Substitutions in a minibinder against a DUF2623 protein

The target is a DUF2623 domain-containing protein from Gammaproteobacteria.

Target sequence: MENHFGKGLMAGLQASYADTATHAANFCADYERGFVLGYSHRMFEKTGDRQLSAWEAGILTRRYGLERDWVMDFFKEGNSSTAQRYFMAGYRLES

Starting binder sequence: MSKKEKKKLLKDLKKLRKKIKKFLKKKLSKEEAIKEAIKIAKEFLSLVGELDPDLAKVIQYIIKKIAQGKVKAYAKILKLLIESSIKEVKAA

A model of the two together, with the target as the first chain:
Amino acid sequence: MENHFGKGLMAGLQASYADTATHAANFCADYERGFVLGYSHRMFEKTGDRQLSAWEAGILTRRYGLERDWVMDFFKEGNSSTAQRYFMAGYRLES
Amino acid sequence: MSKKEKKKLLKDLKKLRKKIKKFLKKKLSKEEAIKEAIKIAKEFLSLVGELDPDLAKVIQYIIKKIAQGKVKAYAKILKLLIESSIKEVKAA
């Protein structure tokens, strides 16, 4: 049994840079979803900037061709949509 | 893994998915939330840790972060990990 999402998550939590060439060649969608969330969360832990981390997750979600709503739903915070709006800004910029 | 073992593992993982979903809806003190989230994570580790040693490392990392007080973000991640494990076991 292999949890590809979990492997991607750890890779993202430890990554200094996102590498699209490596992702395109070697990874499934579950891994890439994990990577996006791990990378975004590491950025939030390092900077304290939730909006920037959501924005970066939007960029990577578009770049990797991932299902937008699945990743964006992670950034829902009670009744607040602020992080989701920044996610969408990044997602649309990468277009 | 036998069909019987797979069926039991799926049943246990689905029960655990229900627990984490209920946990995320609860209004708990920070101390209570830490305790309950760690209990769920340790149960997940006991179910899958020997079957997937890399996942065991991820779960242990999450337990550490929850113990540091980062409960909400890592409990949401834990739910996604449990859901991913259900998917992988069904596909096996």
């Amino acid at each position: 049994m292999e949890n590809h999402f979990g492997k991607g998550l750890m890779a993202g939590l430890q990554a200094s840079y996102a590498d699209t060439a490596t992702h395109a060649a070697n990874f499934c969608a579950d891994y890439e979803r994990g990577f996006v969330l791990g990378y975004s969360h590491r950025m939030f832990e390092k900077t304290g900037d939730r909006q920037l981390s959501a924005w970066e997750a939007g960029i990577l979600t578009r770049r990797y061709g991932l299902e937008r709503d699945w990743v964006m739903d992670f950034f829902k915070e009670g009744n607040s949509s602020t992080a989701q709006r920044y996610f969408m800004a990044g997602y649309r910029l990468e277009s | 893994m036998s069909k019987k073992e797979k069926k039991k593992l799926l049943k246990d993982l689905k029960k655990l998915r229900k627990k984490i979903k209920k946990f995320l809806k609860k209004k708990l003190s920070k101390e209570e939330a830490i305790k309950e989230a760690i209990k769920i994570a340790k149960e997940f580790l006991s179910l899958v840790g020997e079957l997937d040693p890399d996942l065991a490392k991820v779960i242990q990392y999450i337990i550490k972060k929850i113990a540091q007080g980062k409960v909400k973000a890592y409990a949401k991640i834990l739910k996604l990990l449990i859901e991913s494990s259900i998917k992988e076991v069904k596909a096996a």

Every structure and every effect on binding described here comes from computation, not experiment.

The first variant changes V to D at position 48 of the binder and ranks worse than the starting design, which remains the reference, the best design so far on which each variant is built. V48, in helix 2, rests against target M1. The variant cannot be placed reliably on the target, but a carboxylate is plausibly a poor neighbour for methionine.

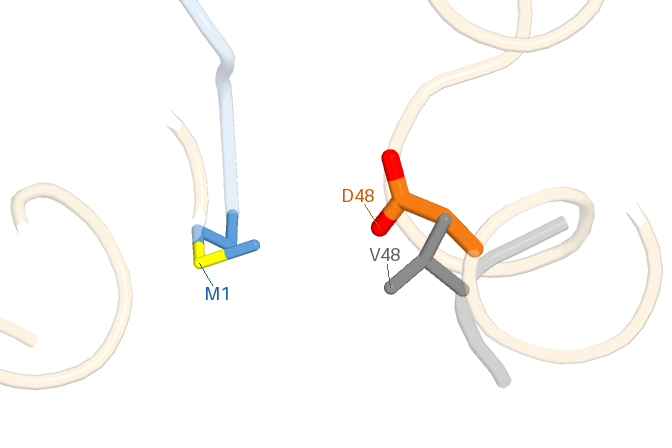
V to D at binder position 48 near target M1, with the old side chain gray, the new one orange and target residues blue. In every panel, a dashed line is a polar contact in that particular model; the description keeps to bonds found in a majority of the models.

With D to E at position 52, predicted affinity falls. The binder's loop residue D52 touches target M1 and hydrogen bonds to the backbone of target N3. Glutamate keeps the charge, so its extra length may be the difficulty, although its contacts are uncertain.

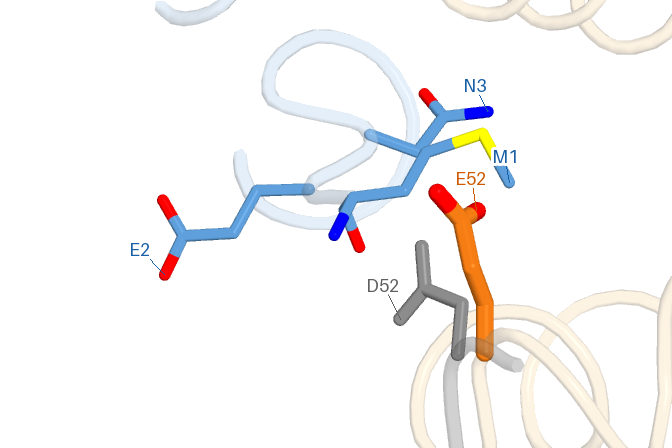
D to E at binder position 52, with target M1, E2 and N3.

Combining D to N at position 52, Y to W at position 61 and E to F at position 88 gives a variant predicted to bind far worse. In the reference, binder D52 and E88 flank the target's N-terminus, while binder Y61 covers target M10 and L13. No dependable arrangement emerges, and the loss cannot be assigned to one substitution.

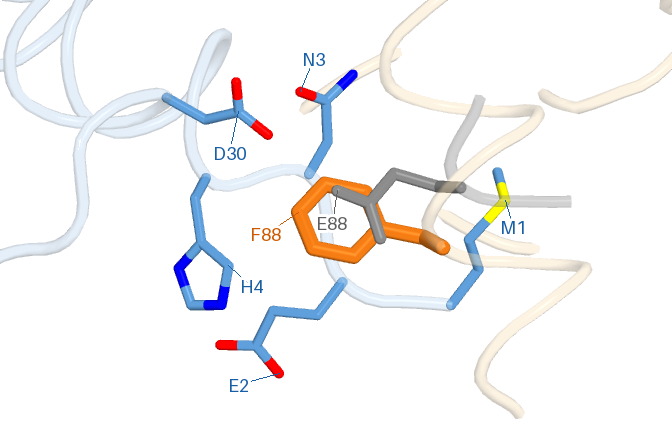
E to F at binder position 88, with target M1 through H4 and D30.

A variant with L to S at position 55 is expected to be a weaker binder. L55, in helix 3, lies against target N3. Serine is small and polar and would presumably cover less of that surface, though the modelled complex is too uncertain to show this.

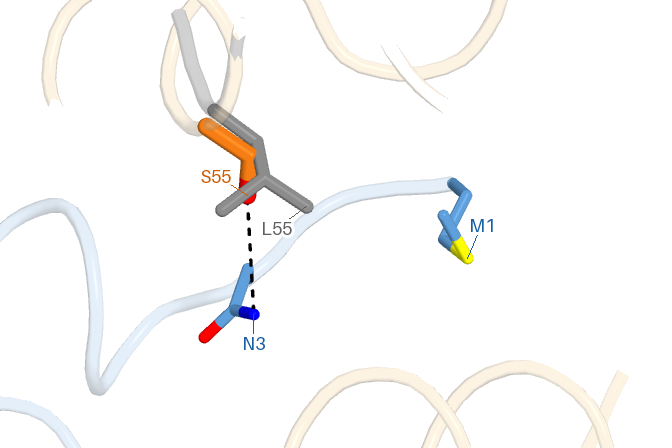
L to S at binder position 55, beside target M1 and N3.

The substitutions L to E at position 81, S to T at position 85 and V to L at position 89 together rank far worse. All lie in helix 4, where the L81 backbone and S85 hydrogen bond to target N3, the L81 side chain meets target F5, and V89 grazes target M1. The new contacts are unresolved. Burying a charge beside the aromatic ring could be costly, but that change is not tested alone.

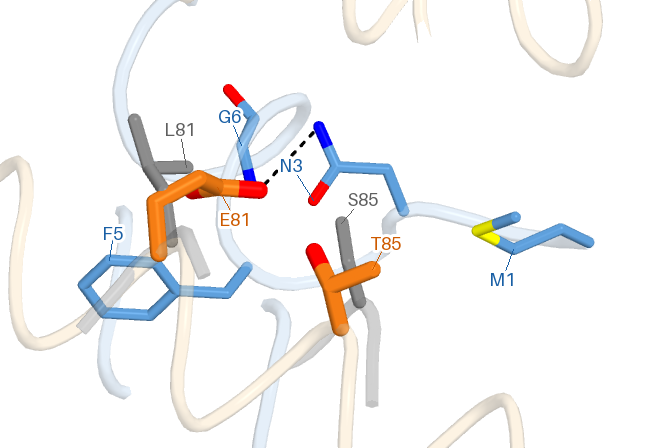
L to E at binder position 81 and S to T at position 85, with target M1, N3, F5 and G6.

Changing Y to K at position 61 lowers predicted affinity. From helix 3, the tyrosine ring offers a broad face to target M10 and L13. A flexible, charged lysine probably suits this nonpolar patch less well, although the variant has no trustworthy placement.

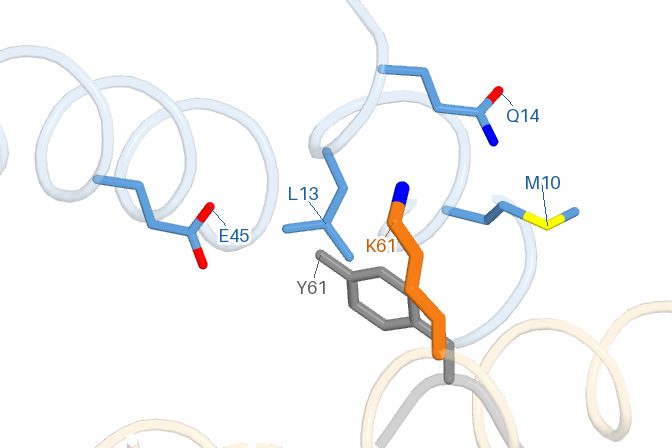
Y to K at binder position 61, with target M10, L13, Q14 and E45.

With D to K at position 52, D to E at position 54 and K to M at position 76, predicted affinity falls sharply. In the reference, binder D52 bonds to the target backbone at N3, binder D54 forms a salt bridge with target K7, and binder K76 bonds to the backbone of target F74 and K76. Charge reversal, added length and a missing donor put these polar links at risk, but no settled complex shows which matters.

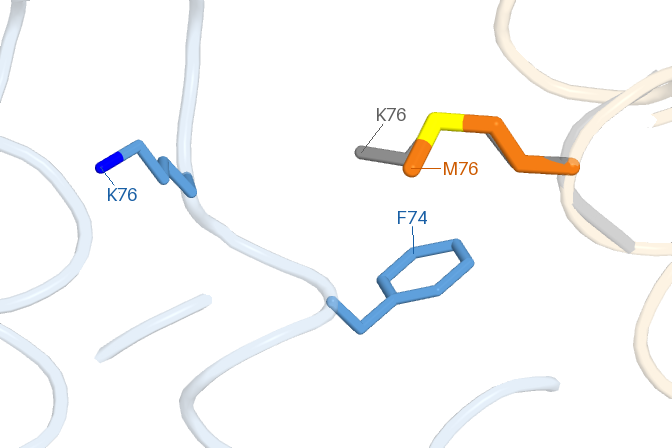
K to M at binder position 76 near target F74 and K76, with the variant laid onto the reference pose.

The substitution L to V at position 80 ranks far better, and this variant becomes the reference. Both side chains reach from helix 4 to the aromatic cluster of target F5, W70 and F74, so the differences lie elsewhere. The backbone of binder A73 gains a hydrogen bond to target H41, binder Y74 leans on target E45, and binder K76 pairs with target D73. In exchange, binder Y74 and K76 give up hydrogen bonds to target H41 and F74 respectively, and binder D54 no longer presses against target K7. The shorter side chain may let the helix settle differently in this particular sequence.

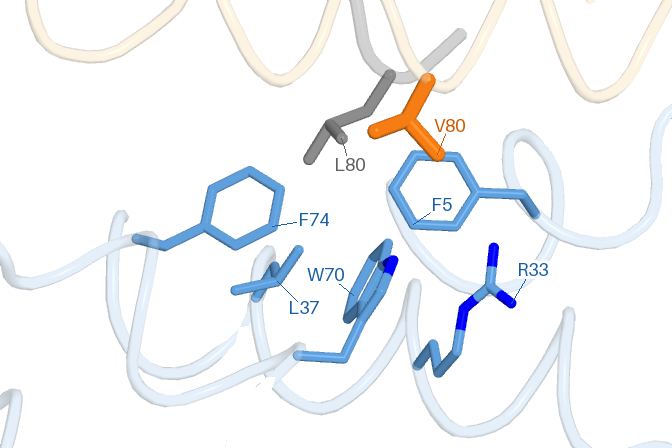
L to V at binder position 80, among target F5, R33, L37, W70 and F74.

A variant with L to H at position 81 is expected to be a much weaker binder. Leucine supplies a nonpolar surface for target F5 while its backbone bonds to target N3. The histidine variant finds no convincing fit, which suggests that a flat, polar ring is poorly accommodated here.

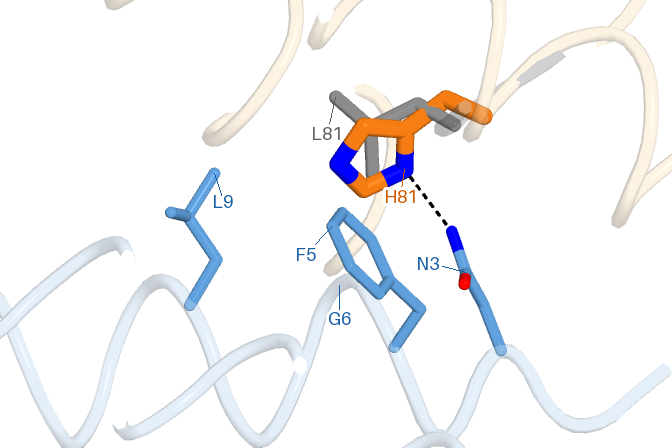
L to H at binder position 81, with target N3, F5, G6 and L9.

Together, Y to Q at position 74, L to Y at position 81 and E to Q at position 88 are predicted to bind far worse. Binder Y74 lies across target H41 and E45 and hydrogen bonds to the latter. Removing that ring, crowding target F5 with a tyrosine and altering the neighbour of target E2 could each contribute, but the resulting geometry is undetermined.

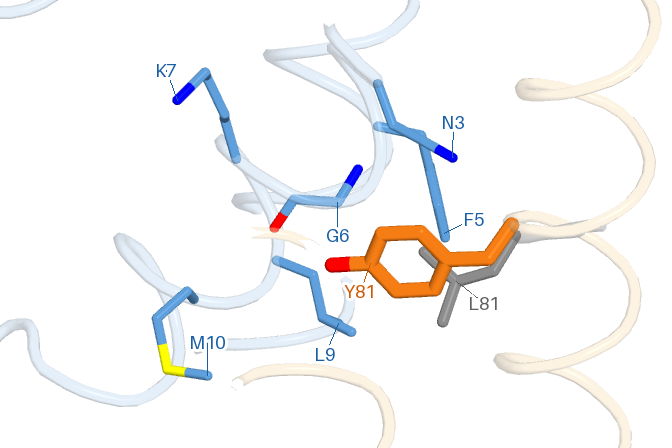
L to Y at binder position 81 near target N3, F5, G6 and L9, with the variant laid onto the reference pose.

The variant with L to W at position 51, D to H at position 52 and K to R at position 70 ranks far worse. Binder W51 still meets target M1 and binder R70 still pairs with target E45, but binder H52 bonds to the target backbone at M1 instead of N3. Binder Y61 leaves target M10 and bonds to target E45, while the links from binder D54 to target K7 and from binder A73 to target H41 disappear. The pattern suggests a shift of helix 3, with no single substitution established as its cause.

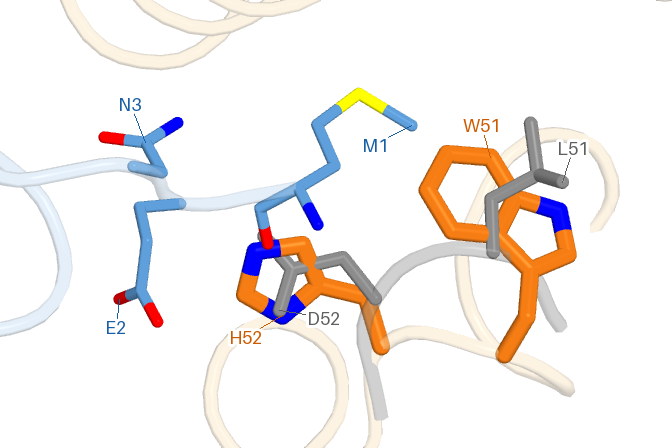
D to H at binder position 52 and L to W at position 51, with target M1, E2 and N3.

Predicted affinity falls with K to N at position 70. This loop lysine forms a salt bridge with target E45, whereas the shorter, neutral asparagine makes no lasting contact. Binder L51, Y61 and A73 also lose touch with target M1, M10 and H41 respectively, so the bridge may help to steady the wider interface.

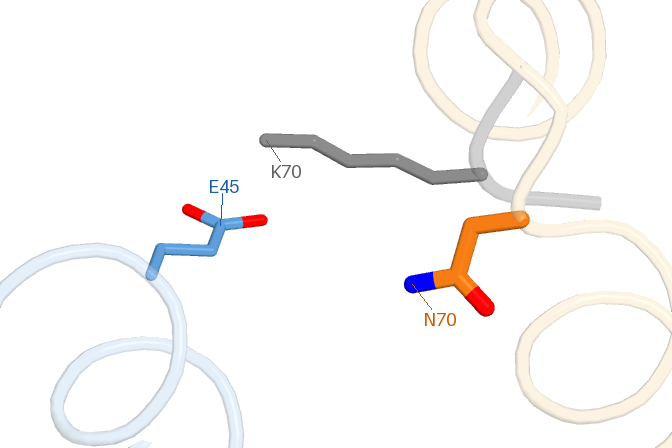
K to N at binder position 70, with target E45.

A variant carrying L to K at position 51, L to S at position 81 and E to Q at position 88 is predicted to bind far worse. The leucines that meet target M1 and F5 both give way to polar residues. Lost hydrophobic packing is a reasonable inference, but the complex is poorly defined and the change at position 88 may also contribute.

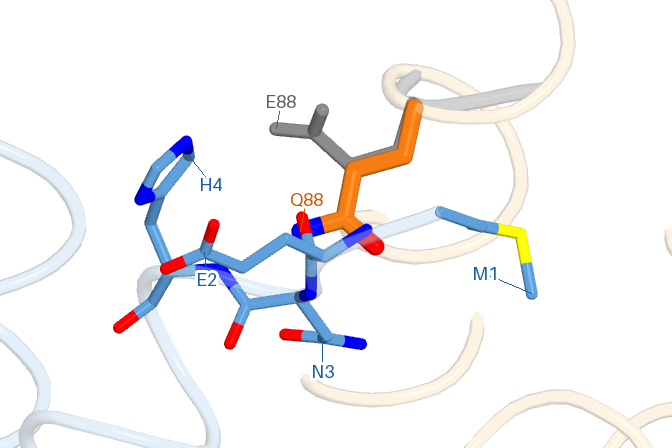
E to Q at binder position 88 near target M1 through H4, with the variant laid onto the reference pose.

On its own, E to Q at position 88 makes predicted affinity fall steeply. Binder E88 touches target E2 and sits near the like charge of target D30, so a neutral amide would seem suitable. Q88 indeed spreads over target M1, E2 and N3 and bonds to the E2 backbone, although binder Y74 loses its packing against target H41. These contacts do not explain so large a loss.

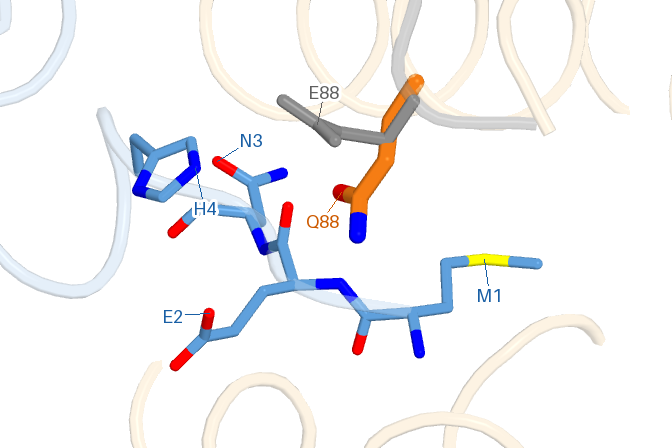
E to Q at binder position 88, with target M1, E2, N3 and H4.

With I to F at position 77, predicted affinity rises, and the substitution joins V80 in the reference. Isoleucine in helix 4 touches target L9, H41 and F74; phenylalanine keeps these and also reaches target L37. The larger ring appears to fill this mostly nonpolar pocket more completely. That seems to outweigh the contacts lost between binder L51, A73 and Y74 and, respectively, target M1, H41 and E45, where the Y74 hydrogen bond survives.

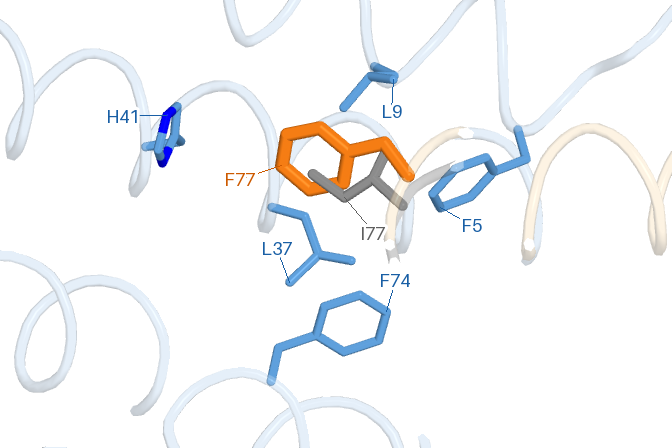
I to F at binder position 77, among target F5, L9, L37, H41 and F74.

The substitution L to F at position 55 ranks far worse. The ring still touches target N3, but binder D52 loses its hydrogen bond to that residue, and the salt bridges from binder D54 and K65 to target K7 and E45 break. Binder K87 also approaches the like charge of target R33. The added bulk probably pushes helix 3 away from its polar partners.

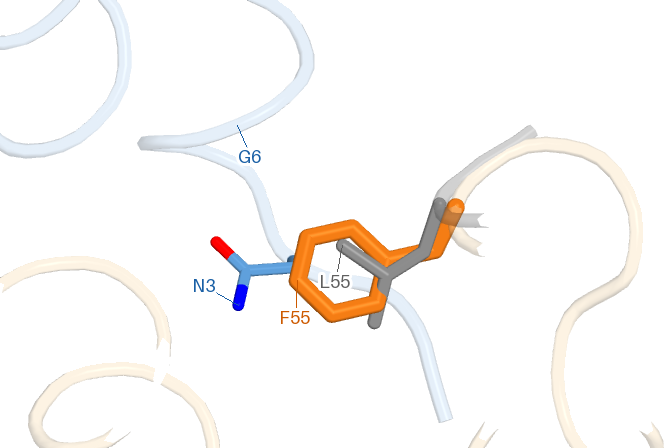
L to F at binder position 55, beside target N3 and G6.

Combining L to N at position 55, F to M at position 77 and A to Q at position 92 yields what is expected to be a much weaker binder. Binder N55 stays against target N3, binder M77 fails to reach target L37, and the binder's terminal Q92 only brushes target M1. New packing by binder D54 and V58 on target K7 and G6 does not compensate. A less well filled pocket and a more polar position 55 are both plausible causes.

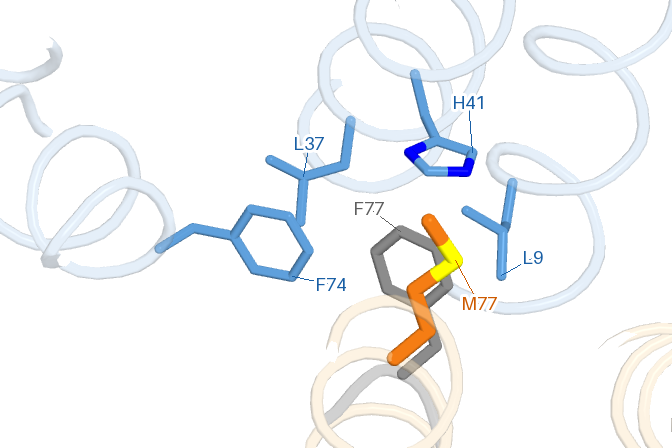
F to M at binder position 77, with target L9, L37, H41 and F74.

The variant with I to V at position 62, V to L at position 80 and S to A at position 84 is predicted to bind better and becomes the reference. Binder position 62 has no persistent target contact in either form. Binder A84 trades the serine's hydrogen bond to target N3 for packing against target F5, and the restored L80 meets target F5 and W70 but not F74. Binder L81 now reaches target L9, and binder K76 bonds to the backbone of target F74 and K76. Since valine ranks far better than leucine in the starting sequence, either the preference depends on neighbours such as binder F77 and A84, or the other substitutions offset a cost.

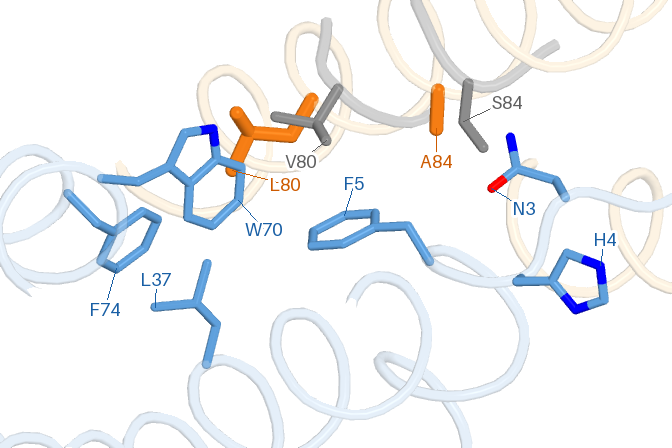
V to L at binder position 80 and S to A at position 84, with target N3, F5, L37, W70 and F74.

With L to N at position 55, A to S at position 84 and E to S at position 88, the design ranks worse. Binder N55 keeps contact with target N3, binder S84 bonds to N3 while still touching target F5, and binder S88 bonds to the backbone of target E2. Binder V58 also meets target G6. The added hydrogen bonds may not repay the cost of removing polar groups from water, though the individual effects cannot be separated.

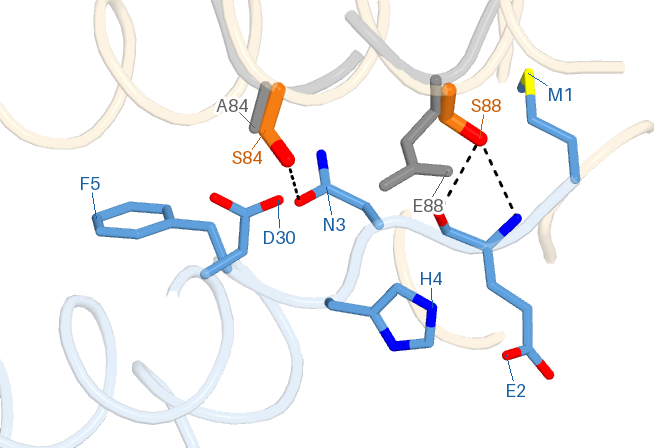
E to S at binder position 88 and A to S at position 84, with target M1 through F5 and D30.

The best design overall differs from the start by I to V at position 62, I to F at position 77 and S to A at position 84, with leucine back at position 80. It ranks far better than the starting design, and its interface is predicted with confidence.

Final binder sequence: MSKKEKKKLLKDLKKLRKKIKKFLKKKLSKEEAIKEAIKIAKEFLSLVGELDPDLAKVIQYVIKKIAQGKVKAYAKFLKLLIEASIKEVKAA

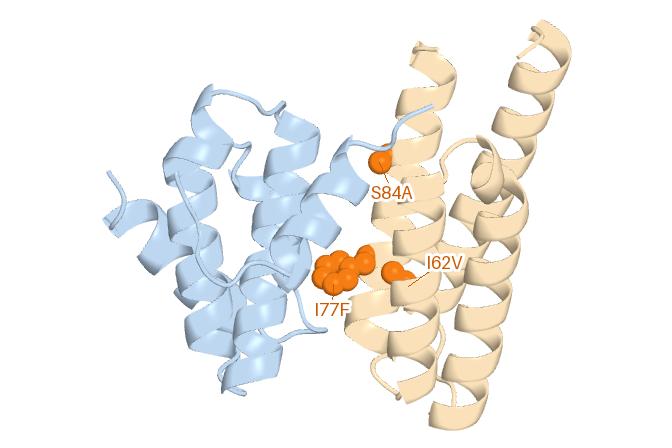
The whole final complex, with the target pale blue, the binder pale orange and the side chains that differ from the start as orange spheres.

Against this target, the predictions favor a nonpolar face on binder helix 4. Phenylalanine at position 77 fits among target L9, L37, H41 and F74, while leucine at position 81 and an aliphatic residue at position 80 cover target F5. Valine or leucine can serve at position 80, with leucine appearing in the best design alongside alanine at position 84. On helix 3, they favor leucine at position 55 against target N3 and tyrosine at position 61 over target M10 and L13. Around this core, they favor aspartate at position 52 for the target N3 backbone, lysine at position 70 for target E45, and glutamate at position 88 despite its acidic neighbours on the target.

The predictions disfavor polar or charged replacements at binder position 81, a polar or bulkier residue at position 55, aspartate at position 48 and lysine at position 61. Extra bulk is favored at position 77, where it reaches further nonpolar surface, whereas additional hydrogen bonds near the target's N-terminus do not by themselves raise predicted affinity.